The target is protein FlhE from Halomonas.

Target sequence: MKLRTALALVGMLVAADAHATGSWSQQVPGPLLTSPGRTVETLLSPPDAASLSGQLVTRVRWRFDHDSAPGGFEGSLCHQEACVEVIHPFGWTDALYGKPADRSLHFRFRRLSPQGPPIKIRYLQVIVDYR

Starting nanobody, numbered sequentially rather than by an antibody scheme: QVQLQESGGGTVQPGGSLKLSCSAAPEDVLRDYISGWFRQAPGQEREFVAGISGGDDNTYYADSVKGRFTISRDNAMNAVYLQMNSVKAEDTAVYYCAALEDNRDDGLPFFTEYWGQGTQVTVSS

In silico complex, binder last:
């Protein structure tokens, strides 16, 4: 439709998937990362999973903040066993395309170094676009 | 209502330096927002380059630019910068500034993404 004719507009990609029929979103308090090497998992569930039966993920978008993290941490965003790396405080992925949209997502965070204070992840948010 | 504007793009020789700027109106939009730079080369997907968190100004870099680029924020100027050093041919792209606003309305997406129009960086000998 109009998106194909918009190729003359440099084919810009927006973070939201223009082909999705809907989205759900969730915000949770983020975890506190205290022990280096220990994976901390945080679940984000769709607000109304029953309404999403048969719907499929097209894109997942995320956003969070954190306190100073001089020693660093790593994160991943998982749908069941399918995980993608999360290396920055906001982004998106198409790697979960086609997975059931009515399932929870979970972040896995791991502090990399004992240096500095515990790392508080804040305002952990996802938006799941689906069809 | 947020308007982001990139500037500072242009042509630079390999090994050279360039500084990109992103400004916003109204003035206080970038102060504590998560902000960042993305780039898109012809025929490629837009990719993350560098980001800066709200509050504590933690910084993040794609592996391909780590050690060469520096992101910073000046809250008094309501601006975010990308200092590009030791540029390479593969850094040629349109560079976009982005910022995230937290929405306060329940039942809506919890954040809104704002994007600038982009500024071209060309690394050529």
């Amino acid at each position: 439709m109009k998106l194909r004719t918009a190729l003359a507009l440099v084919g810009m990609l927006v973070a939201a998937d223009a082909h999705a029929t809907g989205s759900w979103s969730q915000q949770v308090p983020g975890p506190l990362l205290t022990s280096p090497g220990r994976t901390v998992e945080t679940l984000l569930s769709p607000p109304d999973a029953a309404s999403l039966s048969g719907q499929l993920v097209t894109r997942v978008r995320w956003r969070f903040d954190h306190d100073s993290a001089p020693g660093g941490f790593e994160g991943s965003l998982c749908h069941q066993e399918a995980c993608v790396e999360v290396i920055h405080p906001f982004g998106w992925t198409d790697a979960l395309y086609g997975k059931p949209a009515d399932r929870s997502l979970h972040f896995r965070f791991r502090r990399l170094s004992p240096q500095g204070p515990p790392i508080k992840i804040r305002y952990l948010q996802v938006i799941v676009d689906y069809r | 209502q947020v308007q982001l504007q990139e500037s500072g793009g242009g042509t630079v020789q390999p090994g050279g330096s360039l500084k990109l700027s992103c400004s916003a109106a109204p003035e206080d939009v970038l102060r504590d927002y998560i902000s960042g730079w993305f780039r898109q080369a012809p025929g490629q997907e837009r990719e993350f380059v560098a980001g800066i968190s709200g509050g504590d100004d933690n910084t993040y870099y794609a592996d391909s630019v780590k050690g060469r680029f520096t992101i910073s924020r000046d809250n008094a100027m309501n601006a975010v910068y990308l200092q590009m050093n030791s540029v390479k041919a593969e850094d040629t792209a349109v560079y976009y500034c982005a910022a995230l606003e937290d929405n306060r309305d329940d039942g809506l997406p919890f954040f809104t993404e704002y994007w600038g129009q982009g500024t071209q960086v060309t690394v050529s000998s």

Nothing here is measured: every structure and every effect on binding is a computed prediction.

Suppose the binder acquires aspartate in place of Ile34, asparagine in place of Tyr60, glutamate in place of Leu100 and leucine in place of Glu113. On the target, Ile34 and Leu100 pack against Arg63 and Phe90, Tyr60 hydrogen-bonds to His66, and Glu113 grazes Arg61. Which way does binding move?

Result: Sharply downward, by prediction, with no reliable pose. Two charges beside a hydrophobic ring are plausible culprits, but the four mutations cannot be separated. The starting design remains the incumbent, our best so far.

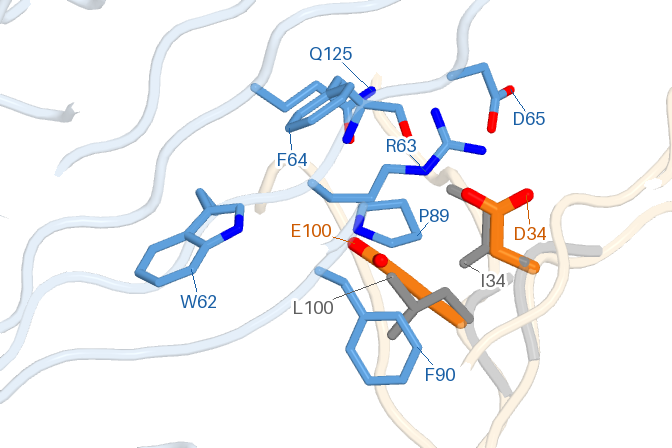
Aspartate 34 and glutamate 100 overlaid on the earlier pose near target Arg63 and Phe90, with old side chains gray, new ones orange and target residues blue. In every panel, a dashed line is a polar contact in that particular model; the text counts only contacts that most of the models share.

CDR1's Ser35 only brushes target Phe90. Would a candidate with valine in its place bind less well than the incumbent?

Result: No, about as well, according to the prediction, so the incumbent stays. Valine makes no lasting target contact. Elsewhere, binder Arg46 meets target Trp92 and binder Glu113 forms a salt bridge with target Arg61, without evident benefit.

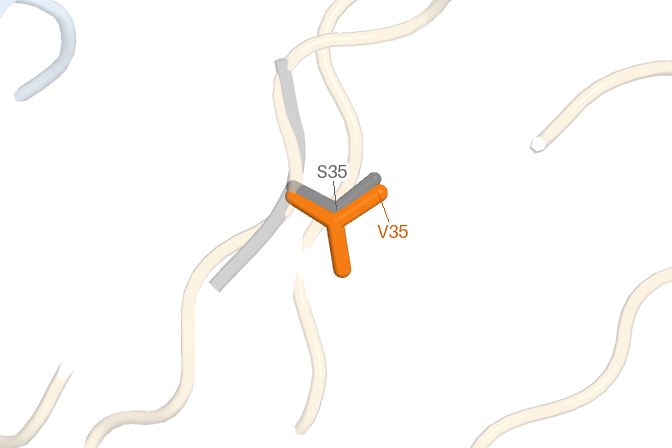
Valine in place of Ser35, with the old binder overlaid on the new pose and no target residue close enough to draw.

Besides its hydrogen bond, CDR2's Tyr60 lies against the target's His66, His88 and Pro89. Should isoleucine in its place make a worse binder?

Result: Yes, it is predicted to be worse, and is set aside. No dependable pose emerges. Isoleucine has neither a flat ring nor a hydroxyl, suggesting that hydrophobic bulk alone does not satisfy these target loops.

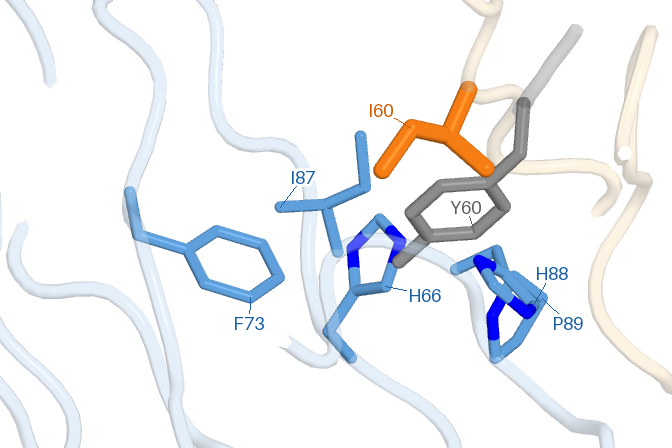
Isoleucine in place of Tyr60, near target His66, His88 and Pro89.

Now imagine valine in place of Tyr60, that same His66 partner, and leucine in place of CDR3's Phe111, which spans the target's Arg61, Trp62, Arg63, Gln125 and Ile127. Where does binding go?

Result: Far down, most likely, and the pose becomes uncertain. Both mutations replace a broad ring with a smaller branched chain, probably leaving target surface uncovered, though their shares are unknown. The incumbent stands.

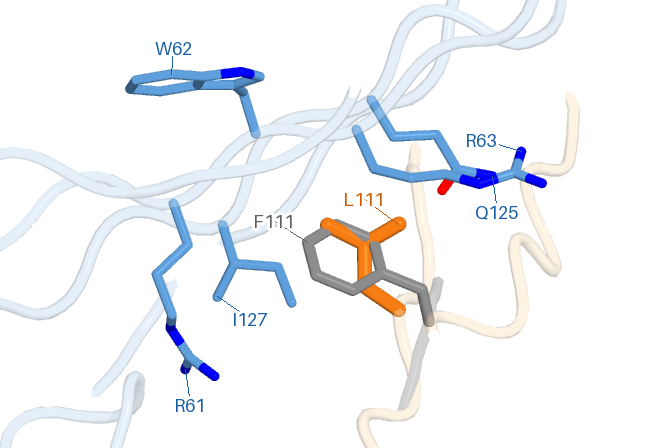
Leucine in place of Phe111, overlaid on the earlier pose by target Arg61, Trp62, Arg63, Gln125 and Ile127.

CDR2's Asp56 hydrogen-bonds to the backbone of target Ser68 but sits near the like-charged target Asp67. Would serine in its place weaken binding?

Result: No, predicted binding is about the same, and the incumbent is kept. Serine only skims target Asp65 and His66, while binder Phe48 picks up target Ile87. Relief from repulsion may offset the lost hydrogen bond.

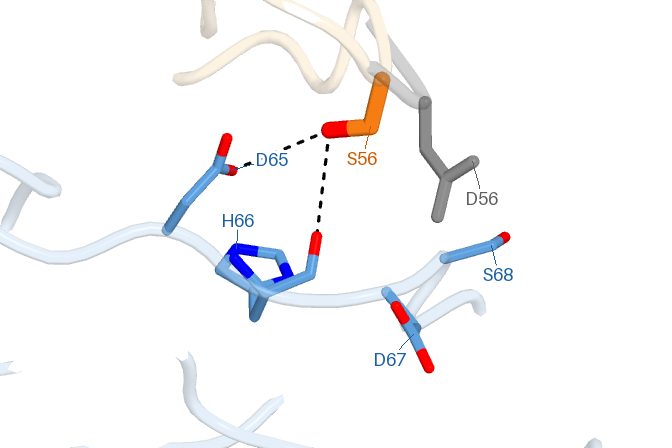
Serine in place of Asp56, beside the target loop from Asp65 to Ser68.

Consider serine in place of Ile34, isoleucine in place of Gly36, alanine in place of Gly54 and aspartate in place of Asn58. On the target, Ile34 rests on Pro89 and Phe90, the glycines graze Phe90 and Asp65 respectively, and Asn58 hydrogen-bonds to His66. Should this candidate bind worse?

Result: Yes, far worse in the prediction, with no trustworthy pose, so it is dropped. Lost packing, crowding at the glycines or added negative charge near an acidic loop could each contribute.

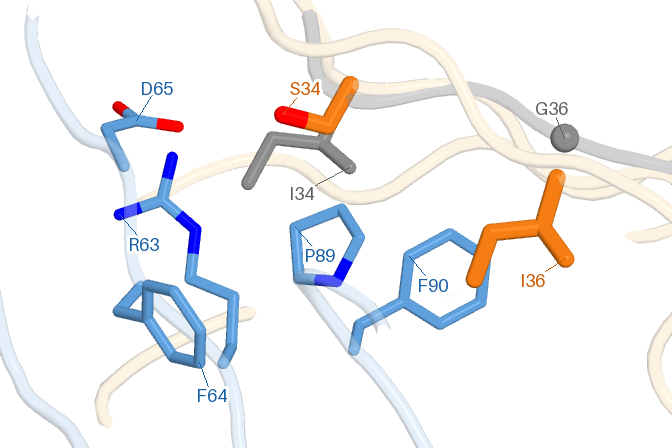
Serine 34 and isoleucine 36 overlaid on the earlier pose near target Arg63, Pro89 and Phe90.

CDR3's Leu108 makes only glancing contact with target Ser25. With arginine in its place, which direction does binding take?

Result: Upward, most likely, and this candidate becomes the incumbent. Arginine hydrogen-bonds to the side chain and backbone of target Ser23. The backbone of binder Pro109 gains hydrogen bonds to target Ser25 and Gln125, and binder Phe110 reaches target Ile127. A long hydrogen-bond donor seems to seat CDR3 against these polar strands.

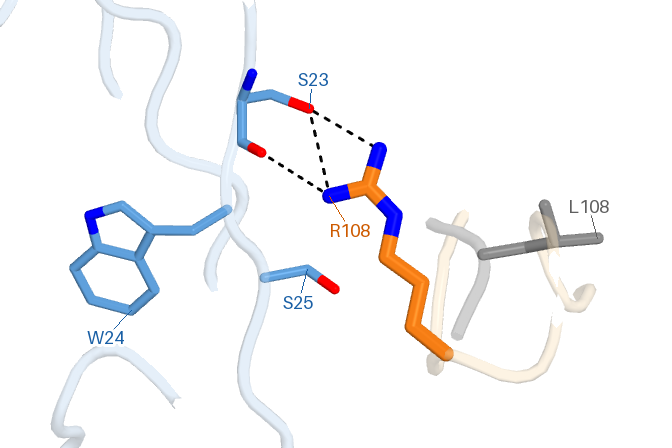
Arginine in place of Leu108, near target Ser23, Trp24 and Ser25.

Take alanine in place of Ile34, threonine in place of Tyr60, glutamate in place of Arg108 and leucine in place of Pro109. The outgoing residues engage the target at Phe90, His66, Ser23 and Ser25, respectively. Would this bind less well?

Result: Yes, much less well by prediction, and no convincing pose is found. Contacts across all three CDRs are disturbed together, so no single mutation takes the blame. We keep the incumbent.

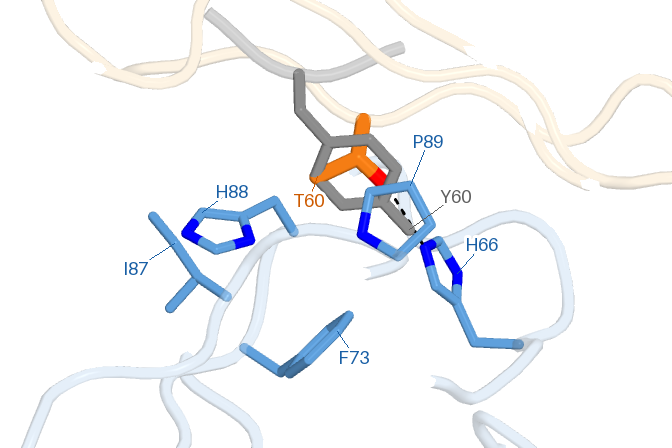
Threonine in place of Tyr60, near target His66, His88 and Pro89.

Binder Gly54 and Glu113 just reach target Asp65 and Arg61, respectively. Should valine in place of Gly54, with asparagine in place of Glu113, bind worse?

Result: Yes, the prediction is far worse, and neither is kept. Valine has no stable target contact, and asparagine grazes target Arg61 and Phe90. Binder Phe38 loses target Trp92, and binder Arg108 and Pro109 each lose a hydrogen bond. The mutated residues' own contacts explain little; perhaps CDR2 needs glycine's backbone freedom.

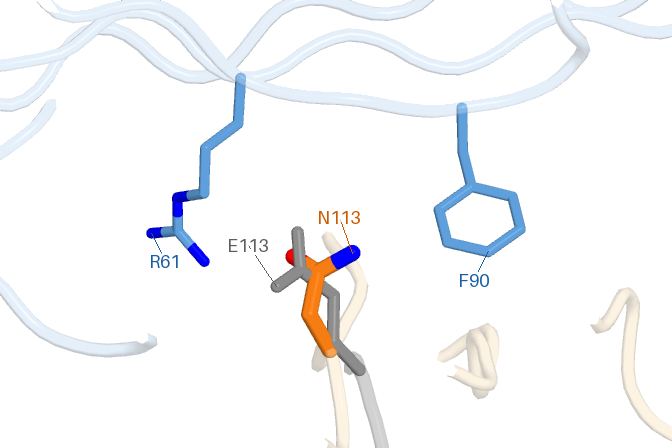
Asparagine in place of Glu113, near target Arg61 and Phe90.

Suppose we have methionine in place of Ser35, threonine in place of Asp56, tyrosine in place of Phe110 and isoleucine in place of Glu113. On the target, Ser35 brushes Phe90, Asp56 sits by Asp67 and Ser68, Phe110 lies on Ile127, and Glu113 skims Arg61. Which way does binding move?

Result: Up, by prediction, and all four enter the incumbent. In a shifted pose, Tyr110 keeps target Ile127 and hydrogen-bonds to target Arg61, Ile113 packs against target Phe90, and binder Phe48 gains target Pro89. Met35 and Thr56 make only light contact. The added hydroxyl and hydrophobic cover plausibly help, but the credit belongs to the set.

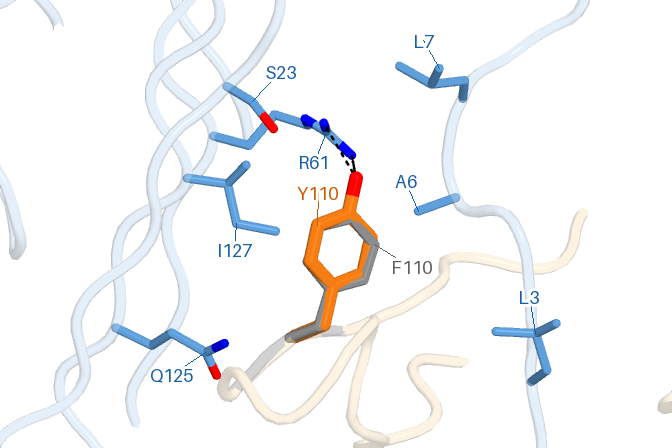
Tyrosine in place of Phe110, near target Arg61, Gln125 and Ile127.

Next come lysine in place of Arg108, phenylalanine in place of both Pro109 and Tyr110, and valine in place of Tyr114. The first three hydrogen-bond to the target at Ser23, at Ser25 and Gln125, and at Arg61, respectively; Tyr114 has no regular partner. Would this candidate bind less well?

Result: Yes, it is expected to bind less well, so the incumbent holds. The pose shifts, and of those bonds only the one to target Ser25 survives. Thinning this network probably loosens CDR3.

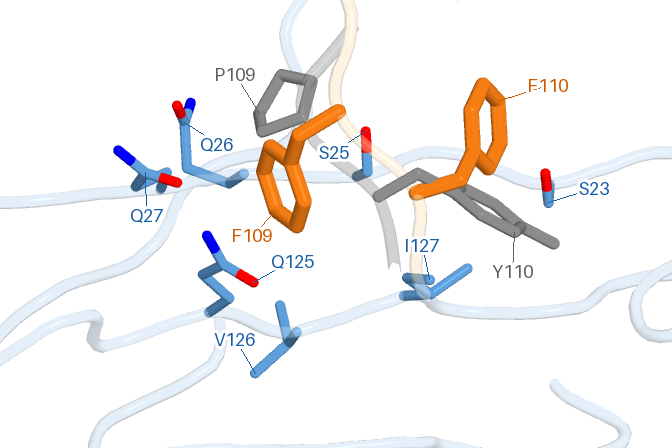
Phenylalanine in place of Pro109 and Tyr110, near target Ser25, Gln27, Gln125 and Ile127.

What about histidine in place of Ser53, phenylalanine in place of Tyr60, and tyrosine in place of both Asp106 and Pro109? On the target, Ser53 grazes Asp65, Tyr60 bonds to His66, Pro109 holds Ser25 and Gln125, and Asp106 has no fixed contact. Should binding suffer?

Result: Yes, severely in the prediction, with no settled pose, and the candidate is discarded. Losing tyrosine's hydroxyl or proline's rigidity could matter, as could the added bulk.

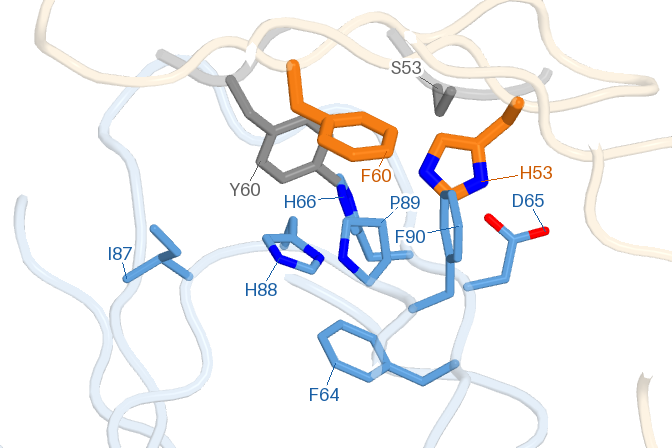
Phenylalanine 60 and histidine 53, near target Asp65, His66 and Pro89.

CDR3's Leu100 nestles against target Arg63 and Phe90. With tyrosine in its place, where does binding go?

Result: Steeply down, most likely, so leucine stays. Tyrosine touches the same two residues, but the pose moves: binder Arg108 loses both bonds to target Ser23, and binder Phe48 loses target Pro89. The ring appears too large, preserving local contacts at the expense of distant ones.

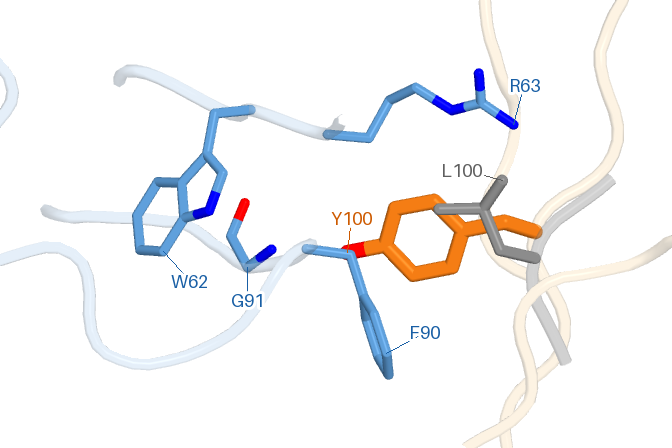
Tyrosine in place of Leu100, near target Arg63 and Phe90.

Binder Ile34 now contacts target Asp65, Pro89 and Phe90, while binder Asp105 brushes target Arg4. Would methionine in place of Ile34, with arginine in place of Asp105, bind less well?

Result: No, it is predicted to bind better, and both are carried forward. Methionine keeps target Pro89 and Phe90, and Arg105 grazes target Ser23. As the pose shifts, binder Asn58 and Tyr60 gain hydrogen bonds to target Asp67 and the His66 backbone. Binder Arg108 trades target Ser23 for Pro47, and binder Phe38 leaves target Trp92. Flexible methionine may let CDR2 settle, though neither mutation is tested alone.

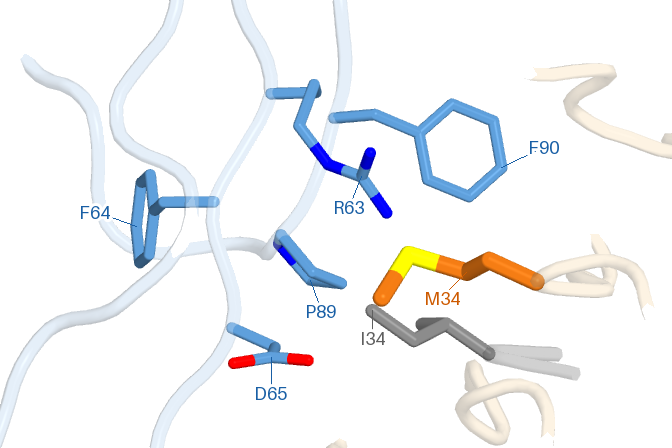
Methionine in place of Ile34, near target Asp65, Pro89 and Phe90.

Binder Gly36 lightly meets target Phe90, and binder Tyr110 engages target Arg61 and Ile127. Should serine in place of Gly36, with glycine in place of Tyr110, bind worse?

Result: Yes, far worse by prediction, leaving the incumbent unchanged. Serine still only grazes target Phe90, and Gly110 makes just a backbone bond to target Gln125. The pose shifts, costing CDR2 its recently gained bonds and bringing binder Arg104 near the like-charged target Arg63. The missing ring is the likelier cause, though it is not isolated.

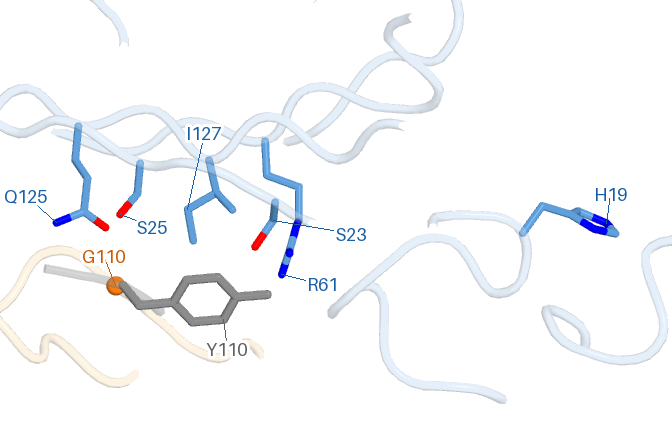
Glycine in place of Tyr110, near target Arg61, Gln125 and Ile127.

Picture lysine in place of Leu100, tyrosine in place of Asp102, aspartate in place of Tyr110 and glutamine in place of Phe111. On the target, Leu100 covers Arg63 and Phe90, Asp102 forms a salt bridge with Arg63, and both rings lie on Ile127. Which way does binding move?

Result: Far downward, most likely, with no credible pose, so none is kept. Together these mutations strip away much of CDR3's hydrophobic face and put a positive charge, instead of a negative one, beside target Arg63.

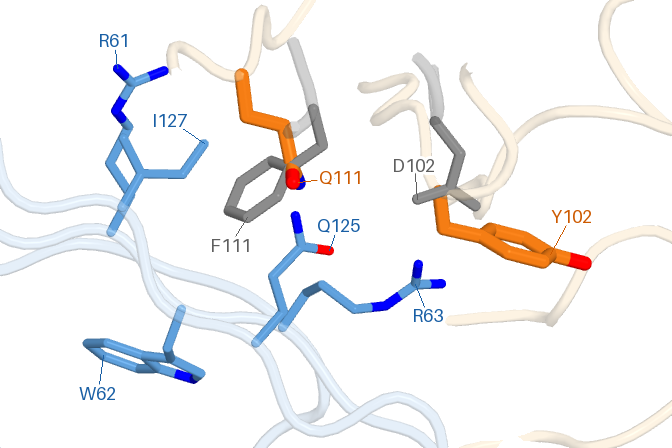
Glutamine 111 and tyrosine 102 overlaid on the earlier pose near target Arg61, Arg63 and Ile127.

Binder Arg108 now rests against target Pro47. Would lysine in its place bind less well?

Result: No, about as well in the prediction, and arginine is retained. Lysine makes the same contact, and binder Phe38 regains target Trp92. With the bonds to target Ser23 already gone, either long side chain seems adequate.

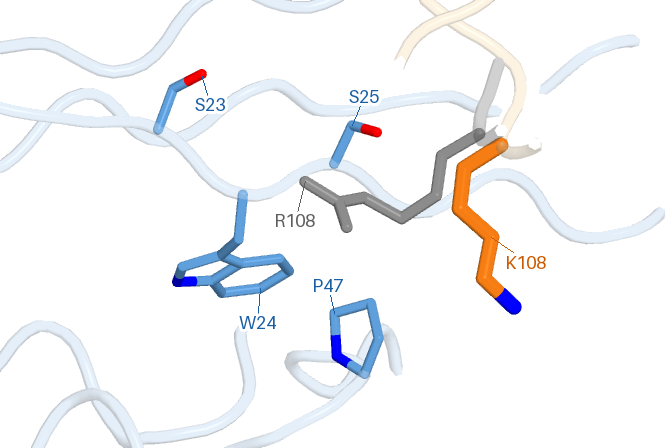
Lysine in place of Arg108, near target Ser23 and Pro47.

The incumbent is therefore the overall best, carrying Met34, Met35, Thr56, Arg105, Arg108, Tyr110 and Ile113. It is predicted to bind far better than the start, with a confidently modelled interface.

Final sequence: QVQLQESGGGTVQPGGSLKLSCSAAPEDVLRDYMMGWFRQAPGQEREFVAGISGGTDNTYYADSVKGRFTISRDNAMNAVYLQMNSVKAEDTAVYYCAALEDNRRDGRPYFTIYWGQGTQVTVSS

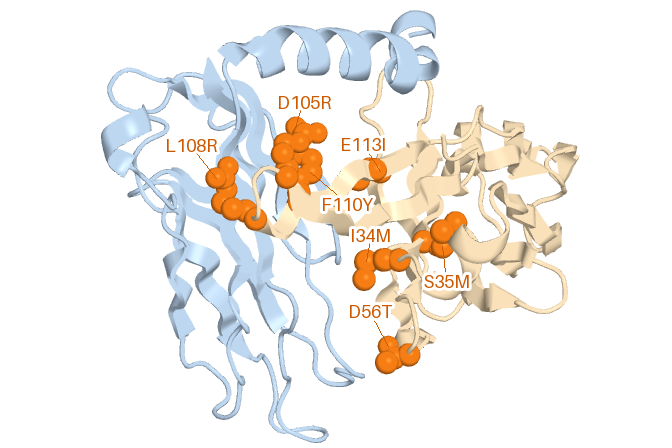
The final complex, with the target pale blue, the binder pale orange and side chains that differ from the start as orange spheres.

So what does this target want? The predictions favor hydrophobic cover around its Pro89, Phe90 and Trp92, supplied by binder Met34, Phe38, Phe48, Ala98, Leu100, Ile113 and Trp115. Along the target strands bearing Arg61, Arg63, Gln125 and Ile127, they favor aromatic rings at binder positions 110 and 111 and a salt bridge from binder Asp102. Binder Pro109 adds backbone bonds to target Ser25 and Gln125, with arginine or, in the final pose, lysine beside it at 108. The target's His66 loop suits the hydrogen bonds of binder Asn58 and Tyr60.

The predictions argue against replacing binder Tyr60, since every candidate that does so fares worse, and against tyrosine at 100. Less certainly, because these mutations come in groups, they disfavor small or charged residues at binder position 34, charge at 100, loss of the rings at 110 and 111, and side chains added at Gly36 or Gly54.